Nanobody mutations against a bacterial ester cyclase

Target, a bacterial ester cyclase: MHPNEMLVRRWFQEVWNERRLEAADELLCEDCAATDLHSGAGRSREEMKQLCTRLQQAIPDITFTVEEVLAADDRVALRWRARGSAAGPAGPVPVDIGGLSFAHIEGGRATRIWDAWDKLGLLQQLGHIPRELDPAAML

Starting nanobody binder, numbered sequentially along its chain: QVQLVESGGGLVQPGGSLRLSCAASRSISNYIFAGWYRQAPGKERESVASHIGPGLTFYADSVKGRFTISRDNAKNTVYLQMNSLKPEDTAVYYCTTLDMDKLIESWGQGTQVTVSS

The two are predicted to dock like this:
Amino acid sequence: MHPNEMLVRRWFQEVWNERRLEAADELLCEDCAATDLHSGAGRSREEMKQLCTRLQQAIPDITFTVEEVLAADDRVALRWRARGSAAGPAGPVPVDIGGLSFAHIEGGRATRIWDAWDKLGLLQQLGHIPRELDPAAML
Amino acid sequence: QVQLVESGGGLVQPGGSLRLSCAASRSISNYIFAGWYRQAPGKERESVASHIGPGLTFYADSVKGRFTISRDNAKNTVYLQMNSLKPEDTAVYYCTTLDMDKLIESWGQGTQVTVSS
């Protein structure tokens, strides 16, 4: 297994699934720029830890599955899913959201991360918008 | 965390109008989703209207054409204009927002709307 593939698998397993936030200090550079493609805003390592904490509080049983990893040289691309029970208007709602990530890795730590995940799907699963969307209504 | 307070509910006759307001305790300009839900006695809470991003809106079939959701980010307020009100619209109305980056959902305590002759 490519060392950089092992790094991204440790990120999801140790930090997200096992809630070991201190493992982020081994996996991300301090000034790592983690960008959410929707907002364009970057997060440092410490801001990523804060995000992990907030998401784990919002979905206490959140679990990530790494579906596929492509690692070549200093670059990694992966598909993942996040599953859990989120609070909804009529009680807990199961959520199952897909995502893609791309990372640059130097010296055994991620230096840049770009994330995209299905925010529209989350709104649909929470019941905030219809699961069947009329394209004309979205124009 | 943002606090939401609904206002503008009350008693109105069929065919009347009300404008609900949802005041946020801090800026909601970064919240991609804002919405109105309602719960009638003995029924489950249901989505009424949703406002997403730069101005995409969705409405329940039962209110489409009669209700309009809007946002005023300068006032940190979400509105629901309710026209041609029917007795079936009688419910407690709740507003909600969601920070998609932090997955923080906020709900108000609700405002009563009663439509009766």

Every structure and outcome here reflects how a computer model sees the interface, and none was measured in a laboratory.

1. Q: How does the starting binder respond to F33→A in CDR1 and F58→P in CDR2? A: The pair is predicted to be strongly deleterious. F33 lay against target L123 and H128, and F58 against target I129, P130 and L133. The variant cannot be placed reliably, plausibly because losing both aromatic rings removes too much nonpolar surface. The starting design remains the incumbent.

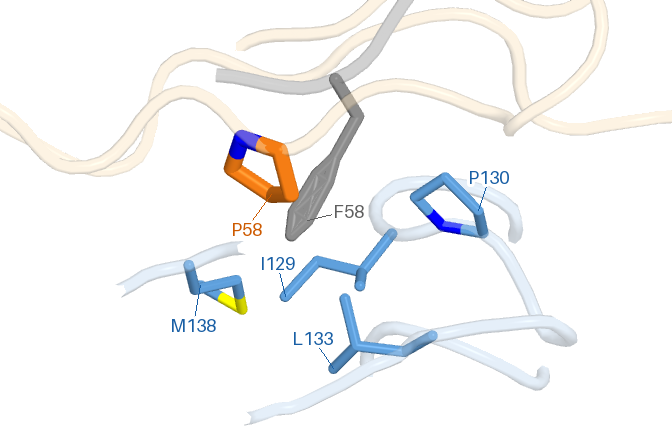
F58→P beside target I129, P130 and L133, with the old side chain gray, the new one orange and target residues blue. Each close-up shows one of several predicted models, with close polar atoms joined by dashes; the text follows the consensus of the predictions, so the two can differ.

2. Q: What follows from F33→G with L98→P in CDR3? A: This variant underperforms badly in silico. Glycine removes the ring that met target L123 and H128, while L98 only grazed that patch. No dependable binding arrangement emerges. Lost packing or a proline-distorted loop could be responsible.

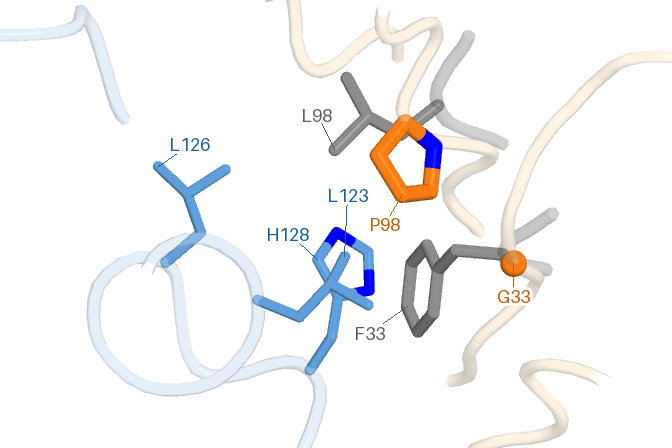
L98→P and F33→G near target L123, L126 and H128.

3. Q: How do L56→F in CDR2 and D101→Y in CDR3 fare? A: They are predicted to be deleterious. L56 touched target M138, and D101 sat near the like charge of target D36. Removing that repulsion sounds helpful, but the variant's placement is uncertain, so contacts cannot explain the result.

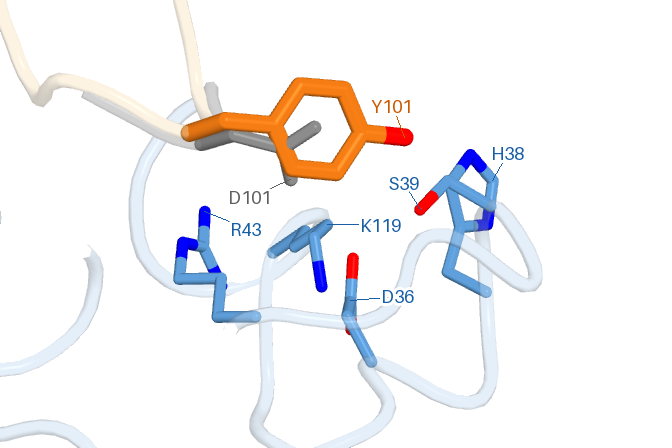
D101→Y among target D36, H38, S39, R43 and K119.

4. Q: What about S50→Y in CDR2 with D101→L? A: A strongly deleterious effect is predicted. The small S50 hydrogen-bonded to the backbone of target H128, and tyrosine may not fit there. That remains an inference, since no trustworthy complex is obtained and D101 also changes.

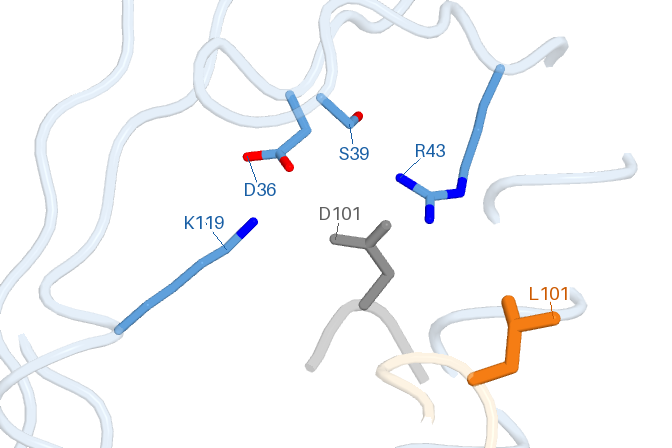
D101→L, with the variant laid onto the incumbent's pose, near target D36, S39, R43 and K119.

5. Q: What do T96→A and D101→S, both in CDR3, do? A: Together they underperform in silico. T96 only brushed target H128, and serine removes the charge beside target D36. The new contacts cannot be modelled with confidence, leaving the cause open.

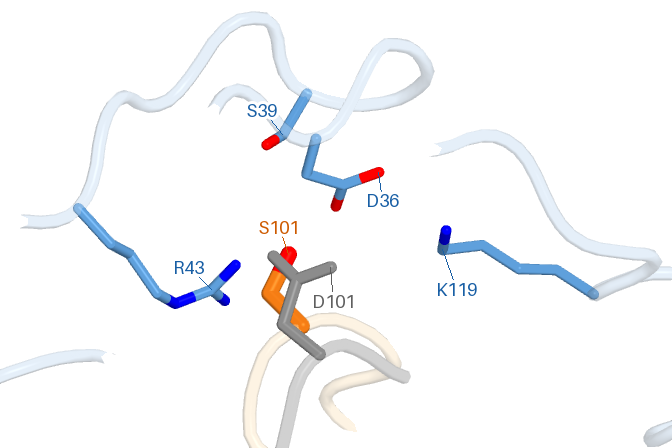
D101→S near target D36, S39, R43 and K119.

6. Q: And D101→L with E105→Y in CDR3? A: The combination is predicted to be neutral, so the incumbent stays. Y105 retains a hydrogen bond to target H128 and adds packing there and on target A87, G88 and P89, while L101 makes little contact. Possibly offsetting this, binder F33 loses target L123, and framework Y37 loses its bond to the target G127 backbone and its packing on H128. Since L101 is tolerated here, S50→Y becomes the likelier culprit in variant 4.

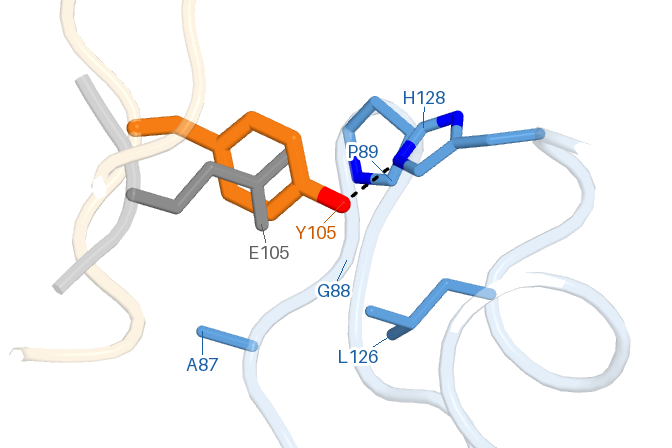
E105→Y beside target A87, G88, P89 and H128.

7. Q: How does F33→L with G53→K in CDR2 compare? A: It ties with the incumbent in silico and is not kept. Leucine still reaches target L123 and H128, suggesting that a sizeable aliphatic group can stand in for the ring. Position 53 makes no lasting contact before or after. Binder D101 gains a hydrogen bond to target S39 and binder I104 meets target R54, without net benefit.

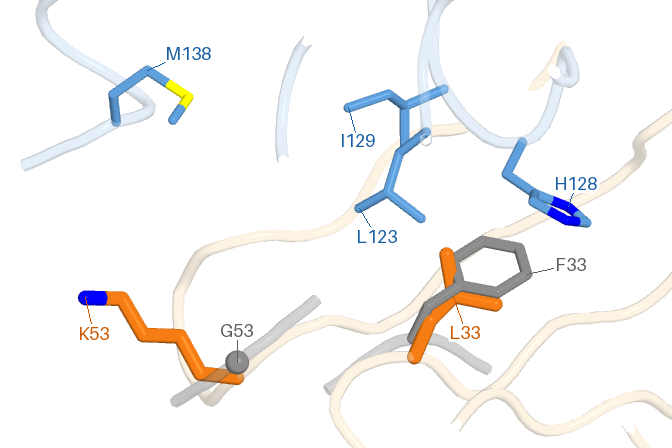
F33→L and G53→K with target L123, H128, I129 and M138.

8. Q: What is the effect of F33→H with F58→L? A: The prediction is deleterious. The phenylalanines covered target L123, H128, I129, P130 and L133, and their replacements yield no reliable complex. Histidine is more polar and leucine smaller, so either may suit this largely nonpolar surface less well.

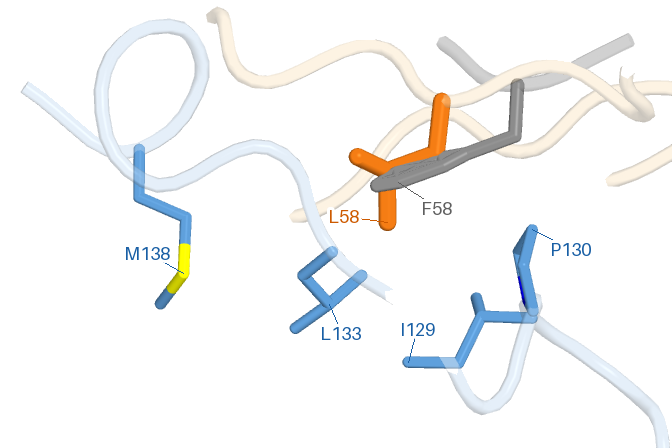
F58→L near target I129, P130, L133 and M138.

9. Q: Where do L56→P and D101→N leave the design? A: They are predicted to be neutral and are not carried forward. Proline keeps the contact with target M138, which binder F58 now also touches. Asparagine removes the repulsion with target D36, hydrogen-bonds to target S39 and makes a backbone hydrogen bond with target R43. These apparently attractive changes bring no overall gain.

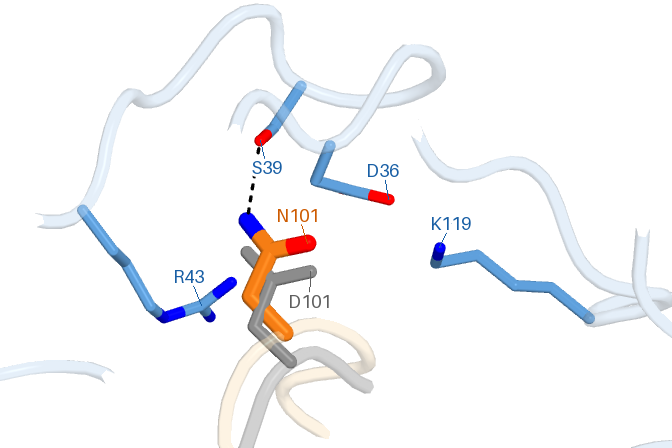
D101→N among target D36, S39, R43 and K119.

10. Q: What happens with M100→L and L103→F in CDR3? A: The variant outperforms in silico and becomes the incumbent. L103 rested on target L55, whereas F103 also reaches target L51 and W117. L100 keeps target W117, K119 and L122 but gives up L123. Binder I32 picks up target K119 and L123, and binder D101 bonds to target S39. The larger ring plausibly fills a hydrophobic hollow better, though neither mutation is tested alone.

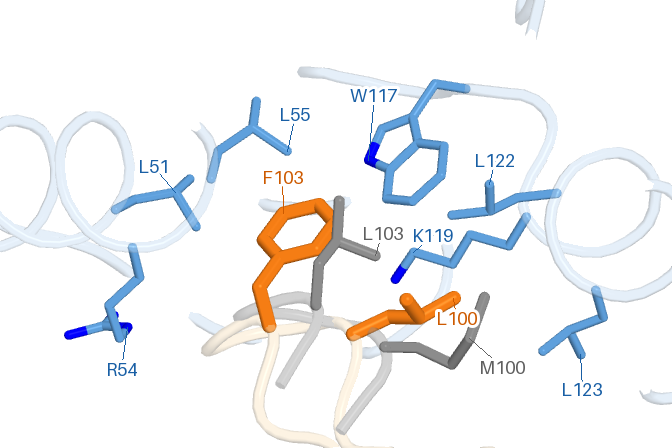
M100→L and L103→F among target L51, L55, W117, K119, L122 and L123.

11. Q: How do I32→E in CDR1 and F58→W fare? A: The pair is predicted to be beneficial and is adopted. I32 touched target H38, K119 and L123, but E32 has no stable partner. W58 keeps only target P130, losing I129, L133 and M138. Binder Y31 now lies against target H38 and S39, and L100 regains target L123. However, binder S50, I52 and L100 lose target H128, L123 and L122, respectively. With so much lost, the contacts do not readily explain the gain.

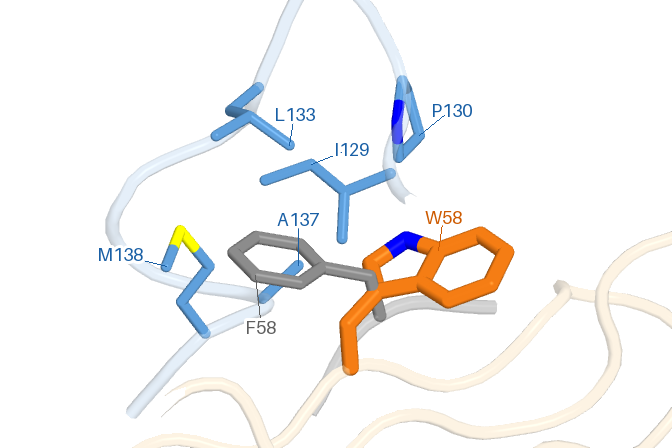
F58→W beside target I129, P130, L133, A137 and M138.

12. Q: What comes of T57→P in CDR2 with T96→N and D101→T? A: This set underperforms in silico. Positions 57 and 96 only skim the target before and after. In the incumbent, D101 touches target A41 and forms a salt bridge with target K119. Threonine hydrogen-bonds to target D36 and S39 but forfeits both of those interactions. The lost charge pair may matter, as may proline's constraint on CDR2.

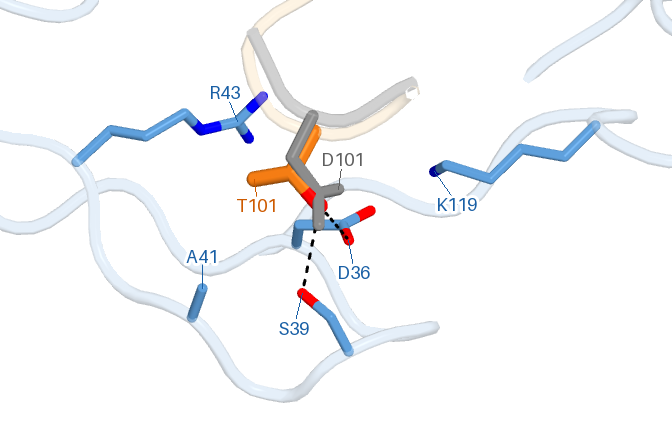
D101→T among target D36, S39, A41, R43 and K119.

13. Q: What about W58→F with K102→R in CDR3? A: The predicted effect is neutral, leaving the incumbent in place. Phenylalanine spreads beyond target P130 to I129, L133 and A137, yet the broader contact brings no evident advantage. Arginine preserves lysine's charge and the backbone hydrogen bond with target R54.

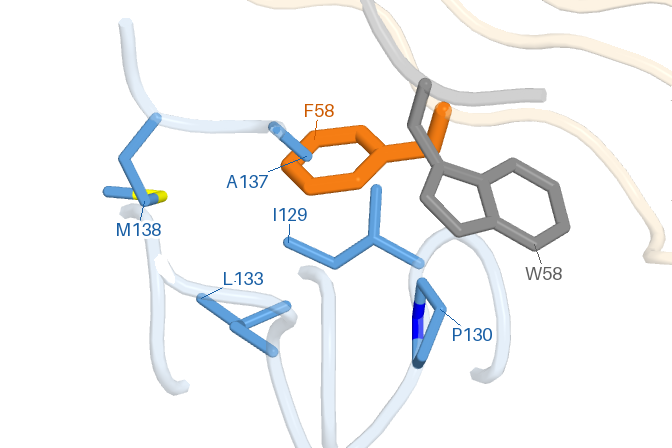
W58→F near target I129, P130, L133 and A137.

14. Q: And W58→F with I52→L in CDR2? A: In silico, this variant is level with the incumbent, which stays. L52 trades target I129 for L123, while F58 covers target I129, P130 and L133. Binder S50 recovers its bond to the target H128 backbone, and D101 stops packing against target D36. The changes look like a reshuffling of comparable contacts.

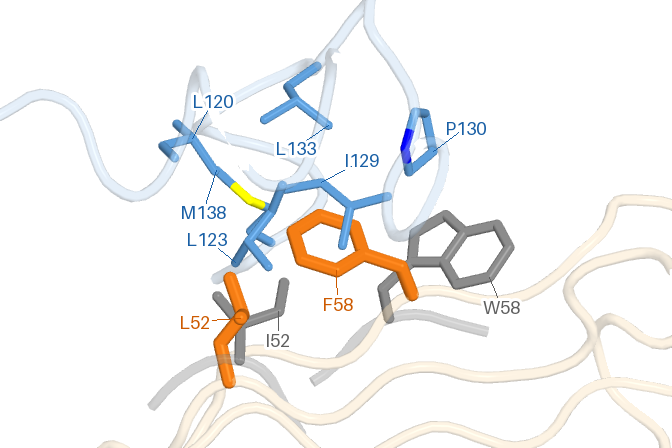
W58→F and I52→L with target L123, I129, P130 and L133.

15. Q: How does F33→Y with K102→R compare? A: It is predicted to be beneficial and takes over as the incumbent. Y33 keeps target L123 and H128, and R102 keeps the backbone bond with target R54. The gains appear elsewhere: binder D101 adds a salt bridge and a backbone hydrogen bond with target R43, and binder F103 meets target R54. K102→R was part of neutral variant 13, which hints at a role for tyrosine without isolating it.

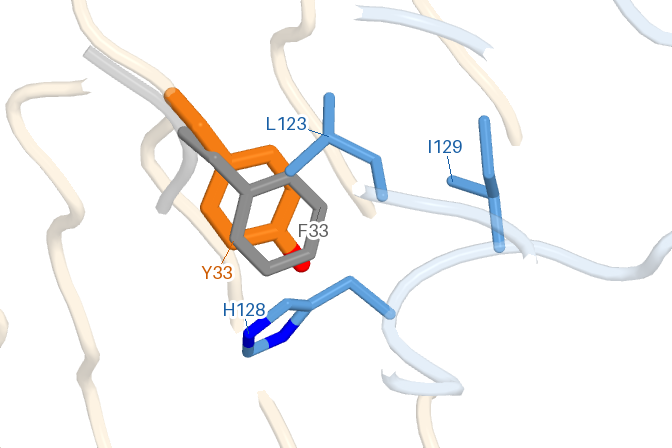
F33→Y beside target L123, H128 and I129.

16. Q: What results from I52→Y, L56→G and W58→F? A: The trio outperforms the incumbent in silico and is kept. I52 met only target I129, whereas Y52 spans target K119, L123 and I129. Glycine gives up target M138, but F58 covers it along with I129, P130 and L133. Binder Y33 gains target I129, while E105 loses its bond to target H128. W58→F appeared in neutral variants 13 and 14, so tyrosine's longer reach is a plausible contributor, perhaps helped by room at position 56.

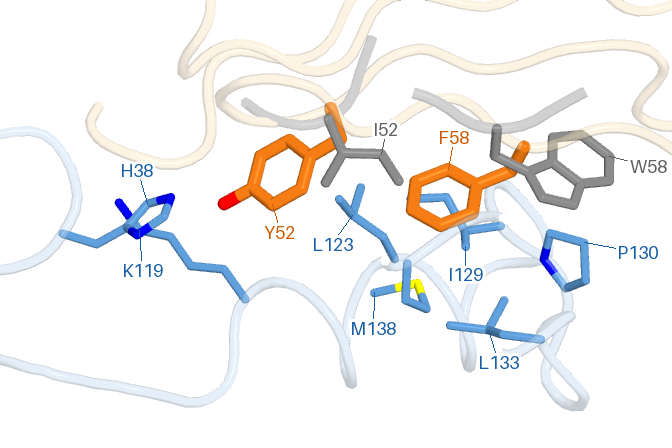
I52→Y and W58→F among target K119, L123, I129, P130, L133 and M138.

Variant 16 is the best overall. It far outperforms the start in silico and has a confidently modelled interface, carrying I32→E, F33→Y, I52→Y, L56→G, M100→L, K102→R and L103→F, with F58 restored.

Final sequence: QVQLVESGGGLVQPGGSLRLSCAASRSISNYEYAGWYRQAPGKERESVASHYGPGGTFYADSVKGRFTISRDNAKNTVYLQMNSLKPEDTAVYYCTTLDLDRFIESWGQGTQVTVSS

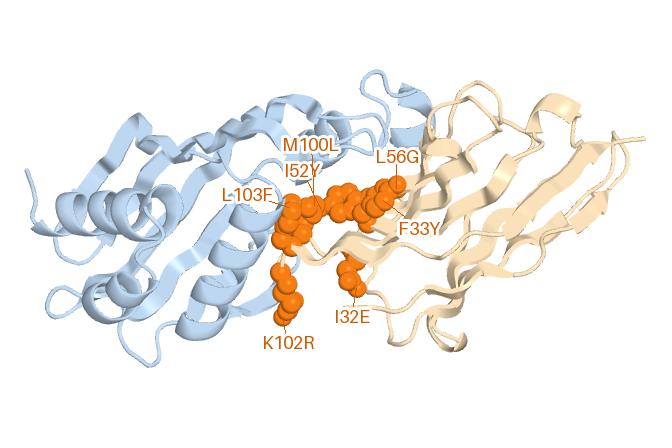
The whole final complex, with the target pale blue, the binder pale orange and side chains that differ from the start as orange spheres.

The predictions favor large, mostly aromatic side chains over the target surface formed by L123, H128, I129, P130 and L133: tyrosine at binder positions 33 and 52, and phenylalanine or tryptophan at 58. In CDR3 they favor leucine at 100 against target W117 and K119, together with phenylalanine at 103 against the target helix around L55. Aspartate at 101 is worth retaining despite nearby target D36, since it can pair with target R43 and K119.

Around this core, the favored design has binder Y31 against target H38 and S39, framework Y37 and W107 against target P89, and binder Y37, S47 and S50 hydrogen-bonding to target H128. Binder positions 32 and 56 need no direct contact. Because mutations always came in groups, the cautions are inferences, but the predictions argue against tiny side chains or histidine at 33, a nonaromatic residue at 58, bulk at 50 and proline at 57 or 98.